# Tuning an antibody against an aryl carrier domain

Our starting design is an antibody Fv, a pair of heavy and light variable domains, set against a largely helical face of an aryl carrier domain-containing protein from Mycobacteriales. Every structure and binding effect here, however plausible, is computed rather than measured.

Target sequence: MTASQPDSLTVERIRADIAAALDCSVGDLTRQVVLLDCGLDSMRLVMLVEDWRAAGFDVDFFRLSELSTLGEWEDELASLQG

Starting design: VH: QVQLQQSGPGLVKPSGTLSLTCAVSGAPLGSAYLYSWVRQSPGRGLEWIGGILAGGLAYYSPSLKSRVTMSVDQPKNQFSLHLTSVTAADTAVYYCARQGSSSAYWGQGTLVTVSS VL: DIQLTQSPSSLSVSVGDRVTITCRASQAIYKRLAWYQQKPGKAPKLLLYAADNLQSGVPSRFSGSGSGTDFTLTISSLQPEDFATYYCQHVDTISFFGGGTKVEIK

Predicted complex (target, then binder):
Amino acid sequence: MTASQPDSLTVERIRADIAAALDCSVGDLTRQVVLLDCGLDSMRLVMLVEDWRAAGFDVDFFRLSELSTLGEWEDELASLQG
Amino acid sequence: QVQLQQSGPGLVKPSGTLSLTCAVSGAPLGSAYLYSWVRQSPGRGLEWIGGILAGGLAYYSPSLKSRVTMSVDQPKNQFSLHLTSVTAADTAVYYCARQGSSSAYWGQGTLVTVSS
Amino acid sequence: DIQLTQSPSSLSVSVGDRVTITCRASQAIYKRLAWYQQKPGKAPKLLLYAADNLQSGVPSRFSGSGSGTDFTLTISSLQPEDFATYYCQHVDTISFFGGGTKVEIK
């Protein structure tokens, strides 16, 4: 039995979660990648937001949906971890 | 510049279906927005009815969910509201809107009266 | 469901007064709150988004504050054109409005 630990949303975790949601290799993800070009759609975006919210991060669906690149997403998600 | 133009009948019989359409001009339906319907009746303020994403995924107010459906017609750049089993309590001005994180555009409003 | 409670429901004020309107959410919504102004016969107009960001074209006498559950809209010096009803809105994929605050000018 282990006590629950606070999660963090590291770049490594962000990229792993996105790779799984988009069915792509994490090795293909760089800050310059345009997520729509890698298969992001509204359903996958909602699923990611719900998963990250369930993990305790206050992710804003509309804010992420305005951003294009993985780098922009990483910067936005980092700002939530203060 | 984005504009929203509403259309649909302003009179509906009780137990009938209220149907409204919102035509978007100035931009195609975008993935970063929720295309919403809001109503306002006497004795009440603004009431959010629901919203739909350009891809067709819809969210409805819990209080209206059993009677409401929404749809998107991307080729026509339009989205629509259907509210079934209407009563006099559904008499209101109905607005469509495009909502983003930092913007909102509204239709002109349509008074829909439910009367026999 | 998230409920938004606005207060006061109405107020009568003079030109130049500082006006404060509050909106309280039934659970934390962080900064996912917008403020709207509505004049009779018109669609609502977005004033502020994300709790405290002023929409383009909105006078700087309007400001917002808050995070979590308690939010305020402030008009620093009321002008005659500010007679209107003001609404807060929780902005998410499912959304809700507050009950509104009618601001009347004496």
């Amino acid at each position: 039995m282990t006590a629950s630990q606070p999660d963090s949303l590291t770049v490594e975790r962000i990229r792993a979660d996105i790779a799984a949601a988009l069915d792509c290799s994490v090795g293909d993800l760089t800050r310059q990648v345009v997520l729509l070009d890698c298969g992001l759609d509204s359903m996958r975006l909602v699923m990611l937001v719900e998963d990250w919210r369930a993990a305790g991060f206050d992710v804003d669906f509309f804010r992420l949906s305005e951003l294009s690149t993985l780098g922009e997403w990483e910067d936005e998600l980092a700002s939530l971890q203060g | 510049q984005v504009q929203l133009q509403q259309s649909g009948p302003g009179l509906v019989k009780p137990s009938g279906t209220l149907s409204l359409t919102c035509a978007v001009s100035g931009a195609p339906l975008g993935s970063a927005y929720l295309y919403s319907w809001v109503r306002q009746s006497p004795g009440r303020g603004l009431e959010w009815i629901g919203g739909i994403l350009a891809g067709g995924l819809a969210y409805y107010s819990p209080s209206l969910k059993s009677r409401v459906t929404m749809s998107v017609d991307q080729p026509k750049n339009q989205f629509s509201l259907h509210l079934t089993s209407v009563t006099a309590a559904d008499t209101a001005v109905y607005y469509c809107a495009r909502q983003g994180s930092s913007s909102a555009y509204w239709g002109q409003g349509t008074l829909v009266t439910v009367s026999s | 469901d998230i409920q938004l409670t606005q207060s006061p429901s109405s107020l009568s004020v003079s030109v130049g007064d500082r006006v404060t309107i509050t909106c309280r959410a039934s659970q934390a919504i962080y900064k996912r709150l917008a403020w709207y102004q509505q004049k009779p016969g018109k669609a609502p107009k977005l004033l502020l988004y994300a709790a405290d960001n002023l929409q383009s074209g909105v006078p700087s006498r309007f400001s917002g504050s808050g995070s979590g559950t308690d939010f305020t809209l402030t008009i620093s010096s009321l002008q005659p054109e500010d007679f209107a009803t003001y609404y807060c809105q929780h902005v998410d994929t499912i959304s809700f409005f507050g009950g509104g605050t009618k601001v009347e000018i004496k």

Numbering runs sequentially along each chain. Antibody residues are labelled heavy or light; all others belong to the target.

Heavy Leu34, heavy Ser101 and light Val91 gather around the target's Phe62, while heavy Leu53 and light Thr93 rest on Phe61. Heavy Ala32 lies against Ser65 and Glu66, and heavy Ser101 hydrogen-bonds to Glu66. Light Tyr30 leans on Asp58, and salt bridges join light Arg32 to Asp58 and light Asp92 to Arg53.

Each round mutates the incumbent, the best design so far.

## Round 1

Problem: Heavy A32G and L53I alter the residues on Ser65, Glu66 and Phe61. Light R32N replaces the partner of Asp58, and light N53T changes a position with no steady contact. How does predicted affinity compare with the starting design's?

Solution: It falls short. No reliable pose emerges, so contacts cannot explain the result, though losing the arginine's salt bridge may contribute.

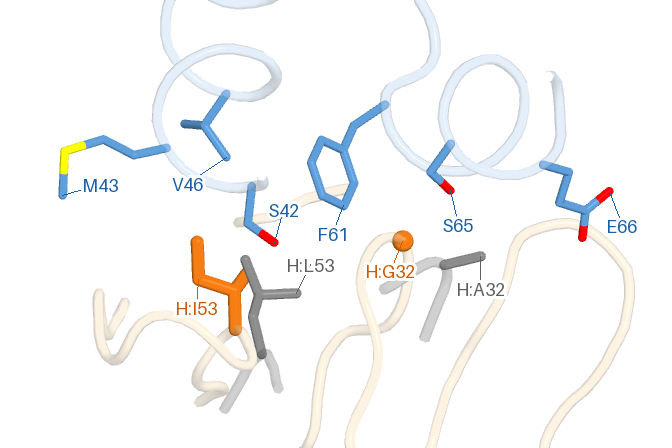
Heavy A32G and L53I near Phe61, Ser65 and Glu66, with old side chains gray, new ones orange and target residues blue. Throughout, dashed lines are the polar contacts of just the one model drawn; a bond that most other predictions lack is treated as absent in the text.

## Round 2

Problem: Heavy L34P, heavy L53P and light V91P put prolines where side chains meet Phe61 and Phe62. Light D92L replaces the partner of Arg53. Might we expect poorer binding?

Solution: Yes, far poorer binding is expected, and the pose is uncertain. Proline restricts the backbone and cannot donate a backbone hydrogen bond, so these loops may be distorted.

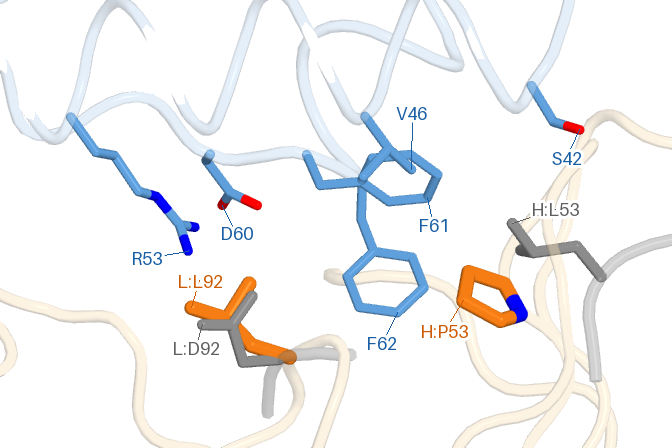
Light D92L and heavy L53P near Arg53, Phe61 and Phe62, with the variant laid onto the earlier pose.

## Round 3

Problem: Heavy L34I and light V91A change two neighbors of Phe62. Heavy G55E adds an acid where glycine grazes Ser42, and light D92S replaces the acid facing Arg53. Does predicted binding get worse or better?

Solution: Worse, most likely. Looser packing and a missing salt bridge are plausible causes, but without a trustworthy pose we cannot single out a mutation.

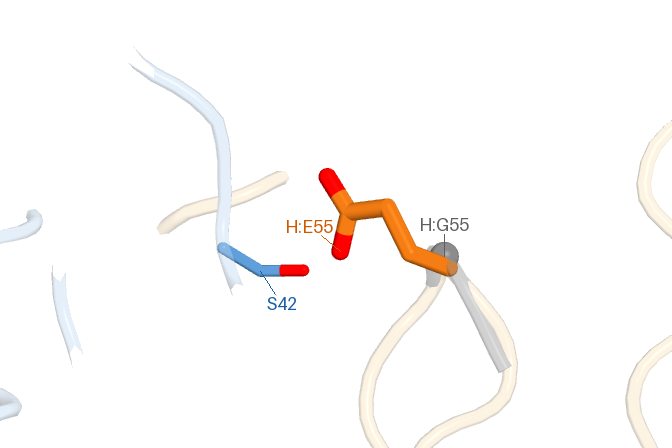
Heavy G55E beside Ser42, with the variant laid onto the earlier pose.

## Round 4

Problem: Consider heavy L57I and Q99P, at positions that only brush Val46 and Phe62, respectively. Do they raise, lower or preserve predicted binding?

Solution: They lower it sharply, leaving no dependable pose. Such faint contacts explain little; perhaps proline disturbs the shape of CDR-H3, the third heavy-chain binding loop.

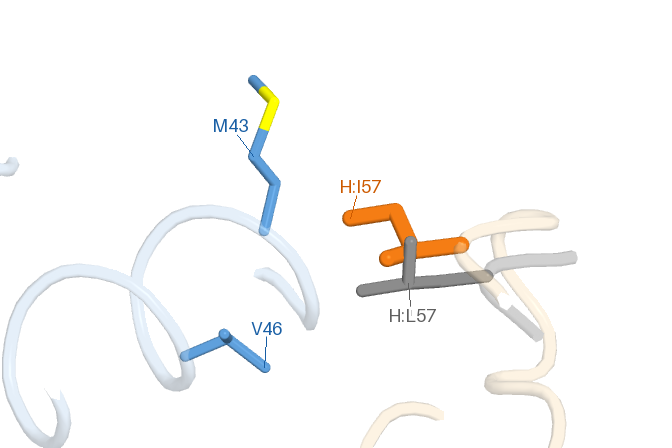
Heavy L57I near Met43 and Val46.

## Round 5

Problem: Heavy G55D gives an acidic side chain to the CDR-H2 glycine that grazes Ser42. Pick the word for its predicted binding: stronger or weaker?

Solution: Stronger, by a wide margin. Heavy Asp55 hydrogen-bonds to both the side chain and the backbone of Ser42. That serine sits at the start of a helix, where exposed backbone NH groups and the helix dipole tend to welcome a carboxylate, which probably explains the gain. This variant becomes the incumbent.

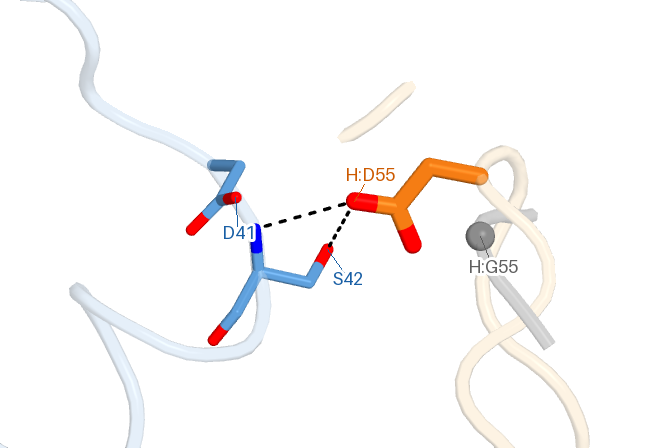
Heavy G55D beside Asp41 and Ser42.

## Round 6

Problem: Heavy A32T enlarges the residue on Ser65 and Glu66. Light R32P replaces an arginine that pairs with Asp58 but also lies against the like-charged Arg53. How does predicted affinity compare with the incumbent's?

Solution: It falls far short, with no convincing pose. Any relief from charge repulsion may be outweighed by the lost salt bridge and a stiffened loop, though the threonine could also be responsible.

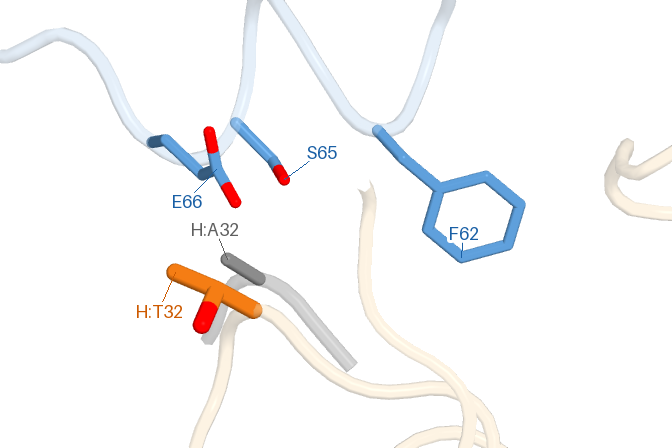
Heavy A32T near Phe62, Ser65 and Glu66.

## Round 7

Problem: Heavy A32Q lengthens the residue on Ser65 and Glu66, and heavy Y59F removes a hydroxyl near Val46. Heavy S101K replaces the serine touching Phe62 and Glu66, while light T93L changes a neighbor of Phe61. Might we expect poorer binding?

Solution: No; the prediction improves. Heavy Lys101 gives up the hydrogen bond to Glu66 but forms a salt bridge with Asp60, while lying against Phe62 and Glu66. Light Leu93 reaches Val46 as well as Phe61. Heavy Gln32 and Phe59 keep their predecessors' contacts.

Lysine's greasy stem and charged tip seem suited to an aromatic ring flanked by acids, and leucine to a nonpolar patch. The credit cannot be divided, and all four mutations carry forward.

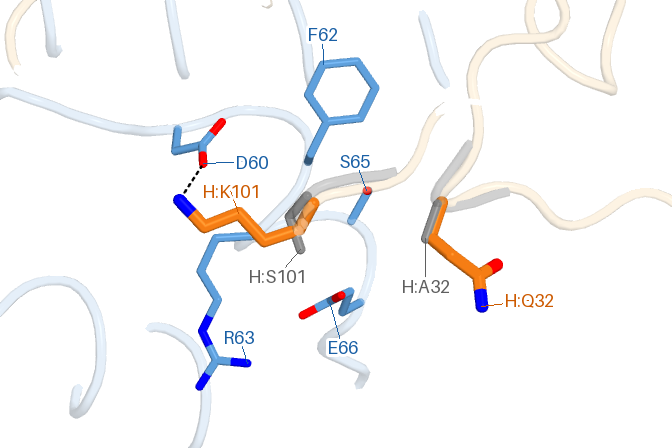
Heavy S101K and A32Q near Asp60, Phe62, Ser65 and Glu66.

## Round 8

Problem: Heavy D55S puts a small, neutral side chain in place of the aspartate bonded to Ser42. Does predicted binding get worse or better?

Solution: Worse, most likely. The serine still hydrogen-bonds to Ser42's side chain but misses its backbone. Heavy Leu57 also slips off Ser42, although heavy Gln99 settles against Phe62. The backbone bond, the negative charge or both appear to matter.

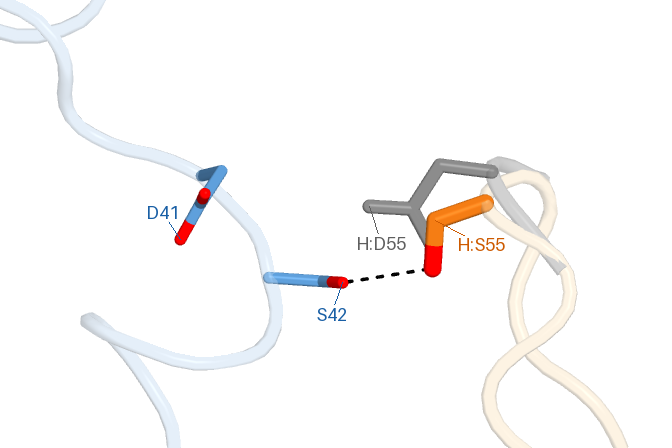
Heavy D55S beside Asp41 and Ser42.

## Round 9

Problem: Consider heavy D55Y, which swaps the same Ser42-bonded aspartate for an aromatic ring. Does it raise, lower or preserve predicted binding?

Solution: It lowers it. The tyrosine only skims Ser42 without hydrogen-bonding to it, and heavy Leu57 again loses its contact there. Bulk seems a poor substitute for a well-placed carboxylate, so heavy Asp55 stays.

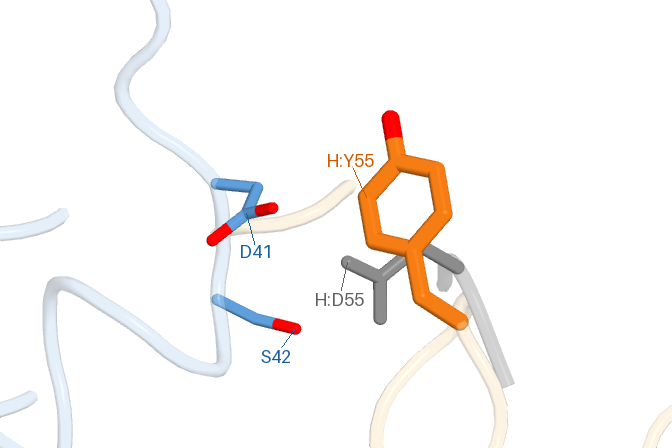
Heavy D55Y beside Asp41 and Ser42.

## Round 10

Problem: Heavy K101T, light R32G and light D92L replace the salt-bridge partners of Asp60, Asp58 and Arg53, respectively. Light Y30F alters the ring on Asp58. Is predicted binding stronger or weaker?

Solution: Much weaker. Heavy Thr101 hydrogen-bonds to Glu66 and the Arg63 backbone, light Phe30 spreads across Gly56, Phe57 and Asp58, and light Leu92 rests on Arg53. However, light Gly32 makes no lasting contact, and heavy Asp55 loses its backbone bond to Ser42. The new contacts apparently cannot repay the loss of charge pairing.

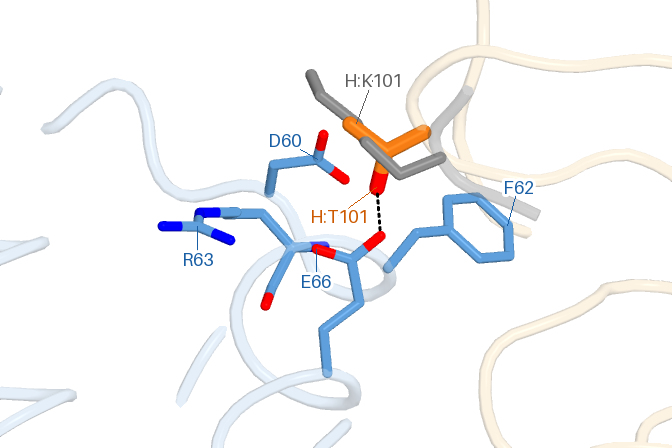
Heavy K101T near Asp60, Phe62, Arg63 and Glu66.

## Round 11

Problem: Heavy Q32L makes the residue on Ser65 and Glu66 nonpolar, and light R32D reverses the charge facing Asp58. How does predicted affinity compare with the incumbent's?

Solution: It falls far short. Light Asp32 finds a salt bridge with Arg63 but sits close to Asp58 and Asp60, which probably repel it. Heavy Leu32 trades Glu66 for Ser42. Although CDR-H3 gains hydrogen bonds to Glu66, heavy Asp55 loses its backbone bond and heavy Leu57 leaves Ser42, suggesting a shifted fit.

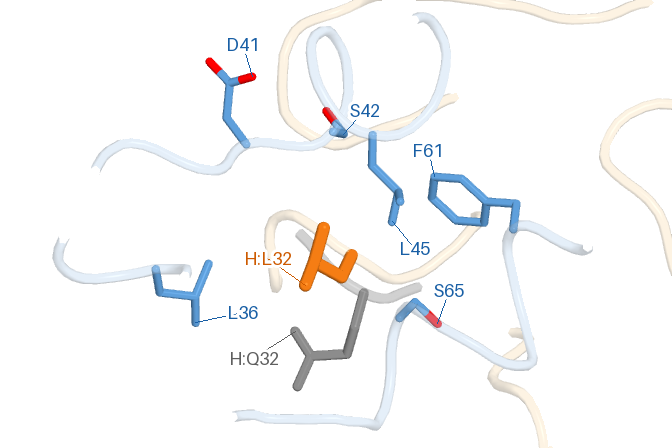
Heavy Q32L near Ser42, Leu45 and Ser65, with the old binder laid onto the new pose.

## Round 12

Problem: Heavy Y33V shrinks a residue at the fringe of Phe62, and heavy L53S replaces the leucine lying on Ser42 and Phe61. Might we expect poorer binding?

Solution: Yes, much poorer binding is expected. Heavy Val33 has no steady contact, and heavy Ser53 hydrogen-bonds to Ser42 but leaves Phe61. Heavy Leu34 now touches that ring and heavy Gln32 gains a backbone bond to Ser65, but heavy Asp55 ends up near the like-charged Asp41. Lost nonpolar packing and added repulsion could both contribute.

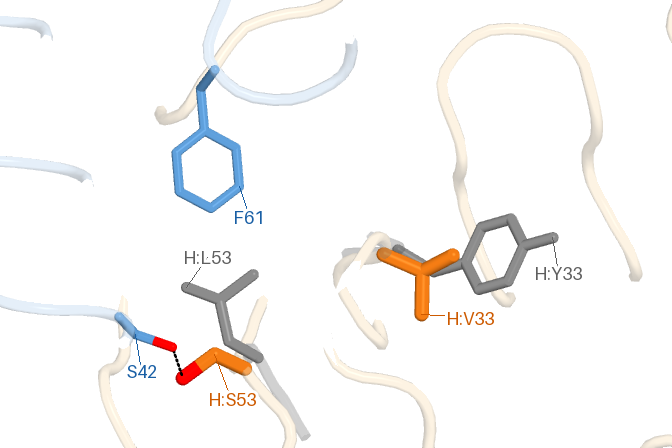
Heavy L53S and Y33V, with the target's Ser42 and Phe61.

## Round 13

Problem: Heavy L53Y, D55S, L57Y and F59I rework the CDR-H2 residues that meet Ser42, Met43 and Phe61 and brush Val46. Does predicted binding get worse or better?

Solution: Far worse, most likely, and the pose is unresolved. D55S was already unfavorable alone, and the tyrosines may crowd a surface that leucines fit.

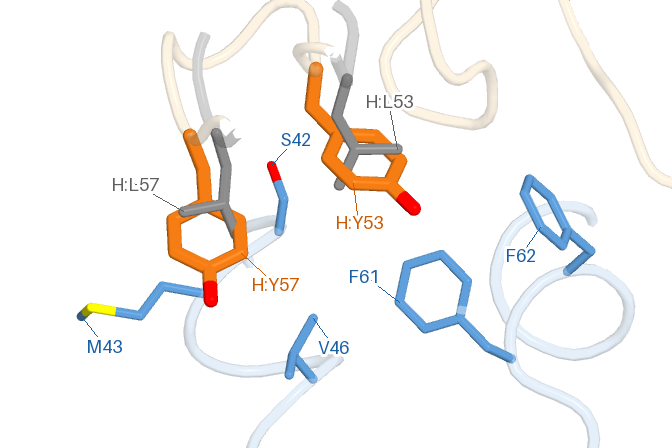
Heavy L57Y and L53Y near Ser42, Met43, Val46 and Phe61.

## Round 14

Problem: Consider heavy S31I and A54F. The serine just skirts Ser65, and the alanine has no steady contact. Do the mutations raise, lower or preserve predicted binding?

Solution: They raise it. Heavy Ile31 nestles against Leu36, Asp41 and Leu45, heavy Phe54 grazes Ser42, and heavy Asp55 sits more snugly on that serine. Covering the two target leucines is the likeliest benefit, although neither mutation is tested alone. Both join the incumbent.

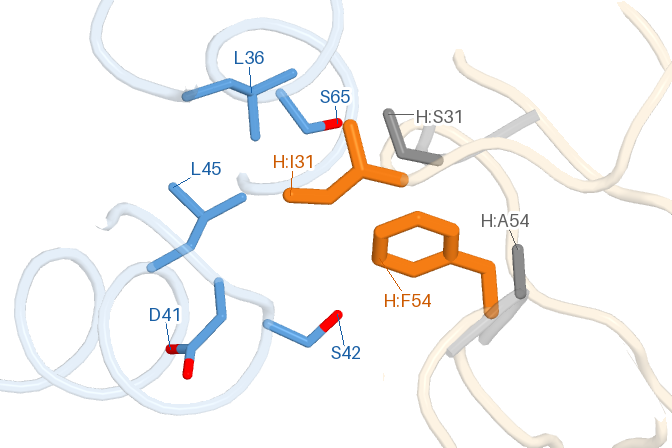
Heavy S31I and A54F near Leu36, Asp41, Ser42 and Leu45.

## Round 15

Problem: Heavy G100S adds a side chain at the edge of Phe62, and light D92T replaces the partner of Arg53. Is predicted binding stronger or weaker?

Solution: Weaker. Both new residues only brush Phe62, the Arg53 salt bridge disappears, and light Leu93 lets go of Val46. Light Arg32 gains a salt bridge with Asp60 and a hydrogen bond to the Val59 backbone, but these apparently do not compensate.

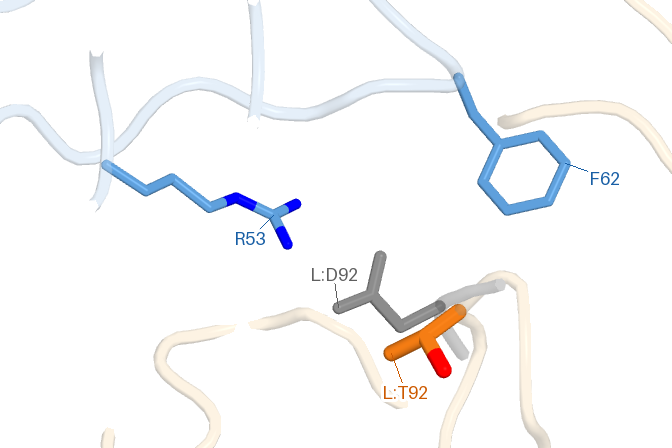
Light D92T near Arg53 and Phe62.

## Round 16

Problem: Heavy Q32L replaces the glutamine on Ser65 and Glu66, and heavy Q99Y enlarges a residue at the margin of Phe62. How does predicted affinity compare with the incumbent's?

Solution: It falls short, despite new contacts. Heavy Tyr99 presses on Phe62, heavy Ser102 hydrogen-bonds to Glu66, and heavy Leu32 touches Ser42, Leu45 and Ser65, bonding to Ser42 through its own backbone.

Meanwhile, heavy Ile31 loses Leu45, and heavy Asp55 gives up Ser42's side chain while gaining a bond to the Met43 backbone. The leucine may be competing with well-placed neighbors, but it is never tested alone.

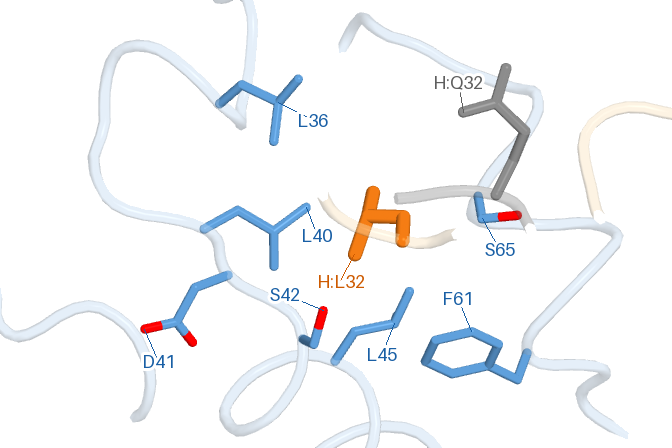
Heavy Q32L near Ser42, Leu45 and Ser65.

## The resulting design

The best design comes from round 14 and is predicted to bind far better than the start, with a confidently modelled interface. It carries heavy S31I, A32Q, A54F, G55D, Y59F and S101K, plus light T93L.

Final sequence: VH: QVQLQQSGPGLVKPSGTLSLTCAVSGAPLGIQYLYSWVRQSPGRGLEWIGGILFDGLAFYSPSLKSRVTMSVDQPKNQFSLHLTSVTAADTAVYYCARQGKSSAYWGQGTLVTVSS VL: DIQLTQSPSSLSVSVGDRVTITCRASQAIYKRLAWYQQKPGKAPKLLLYAADNLQSGVPSRFSGSGSGTDFTLTISSLQPEDFATYYCQHVDLISFFGGGTKVEIK

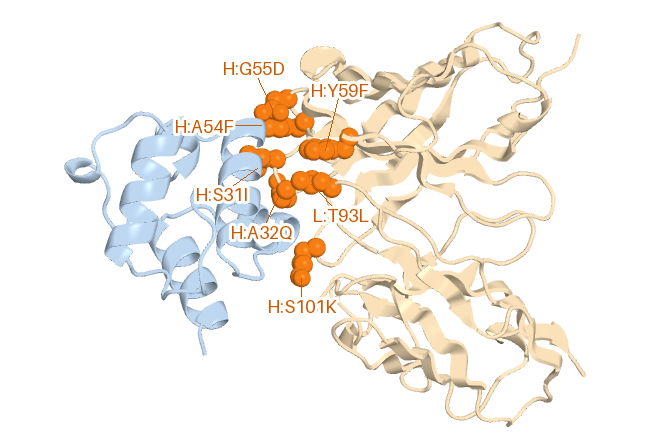
The whole final complex, with the target pale blue, the binder pale orange and side chains that differ from the start as orange spheres.

## What this target wants

The clearest predicted preference is for aspartate at heavy 55, holding Ser42 by both side chain and backbone. Glycine, serine and tyrosine each do worse there in direct comparisons.

The remaining advice rests on modelled contacts and grouped mutations. The predictions favor aliphatic side chains over the target's nonpolar center: heavy Leu34 and light Val91 on Phe62, heavy Leu53 and light Leu93 on Phe61, and heavy Leu57 on Met43 and Val46. Heavy Ile31 extends this cover to Leu36 and Leu45.

Along the rim, they favor complementary charges: heavy Lys101 for Asp60, light Arg32 for Asp58 and light Asp92 for Arg53. Polar heavy Gln32 sits on Ser65 and Glu66, and light Tyr30 on Asp58.

They disfavor prolines at the loop positions tried, an acid facing Asp58 and Asp60, and combinations that remove the salt bridges or shrink the side chains on the phenylalanines. New contacts tend not to pay when they come at the cost of the hold on Ser42.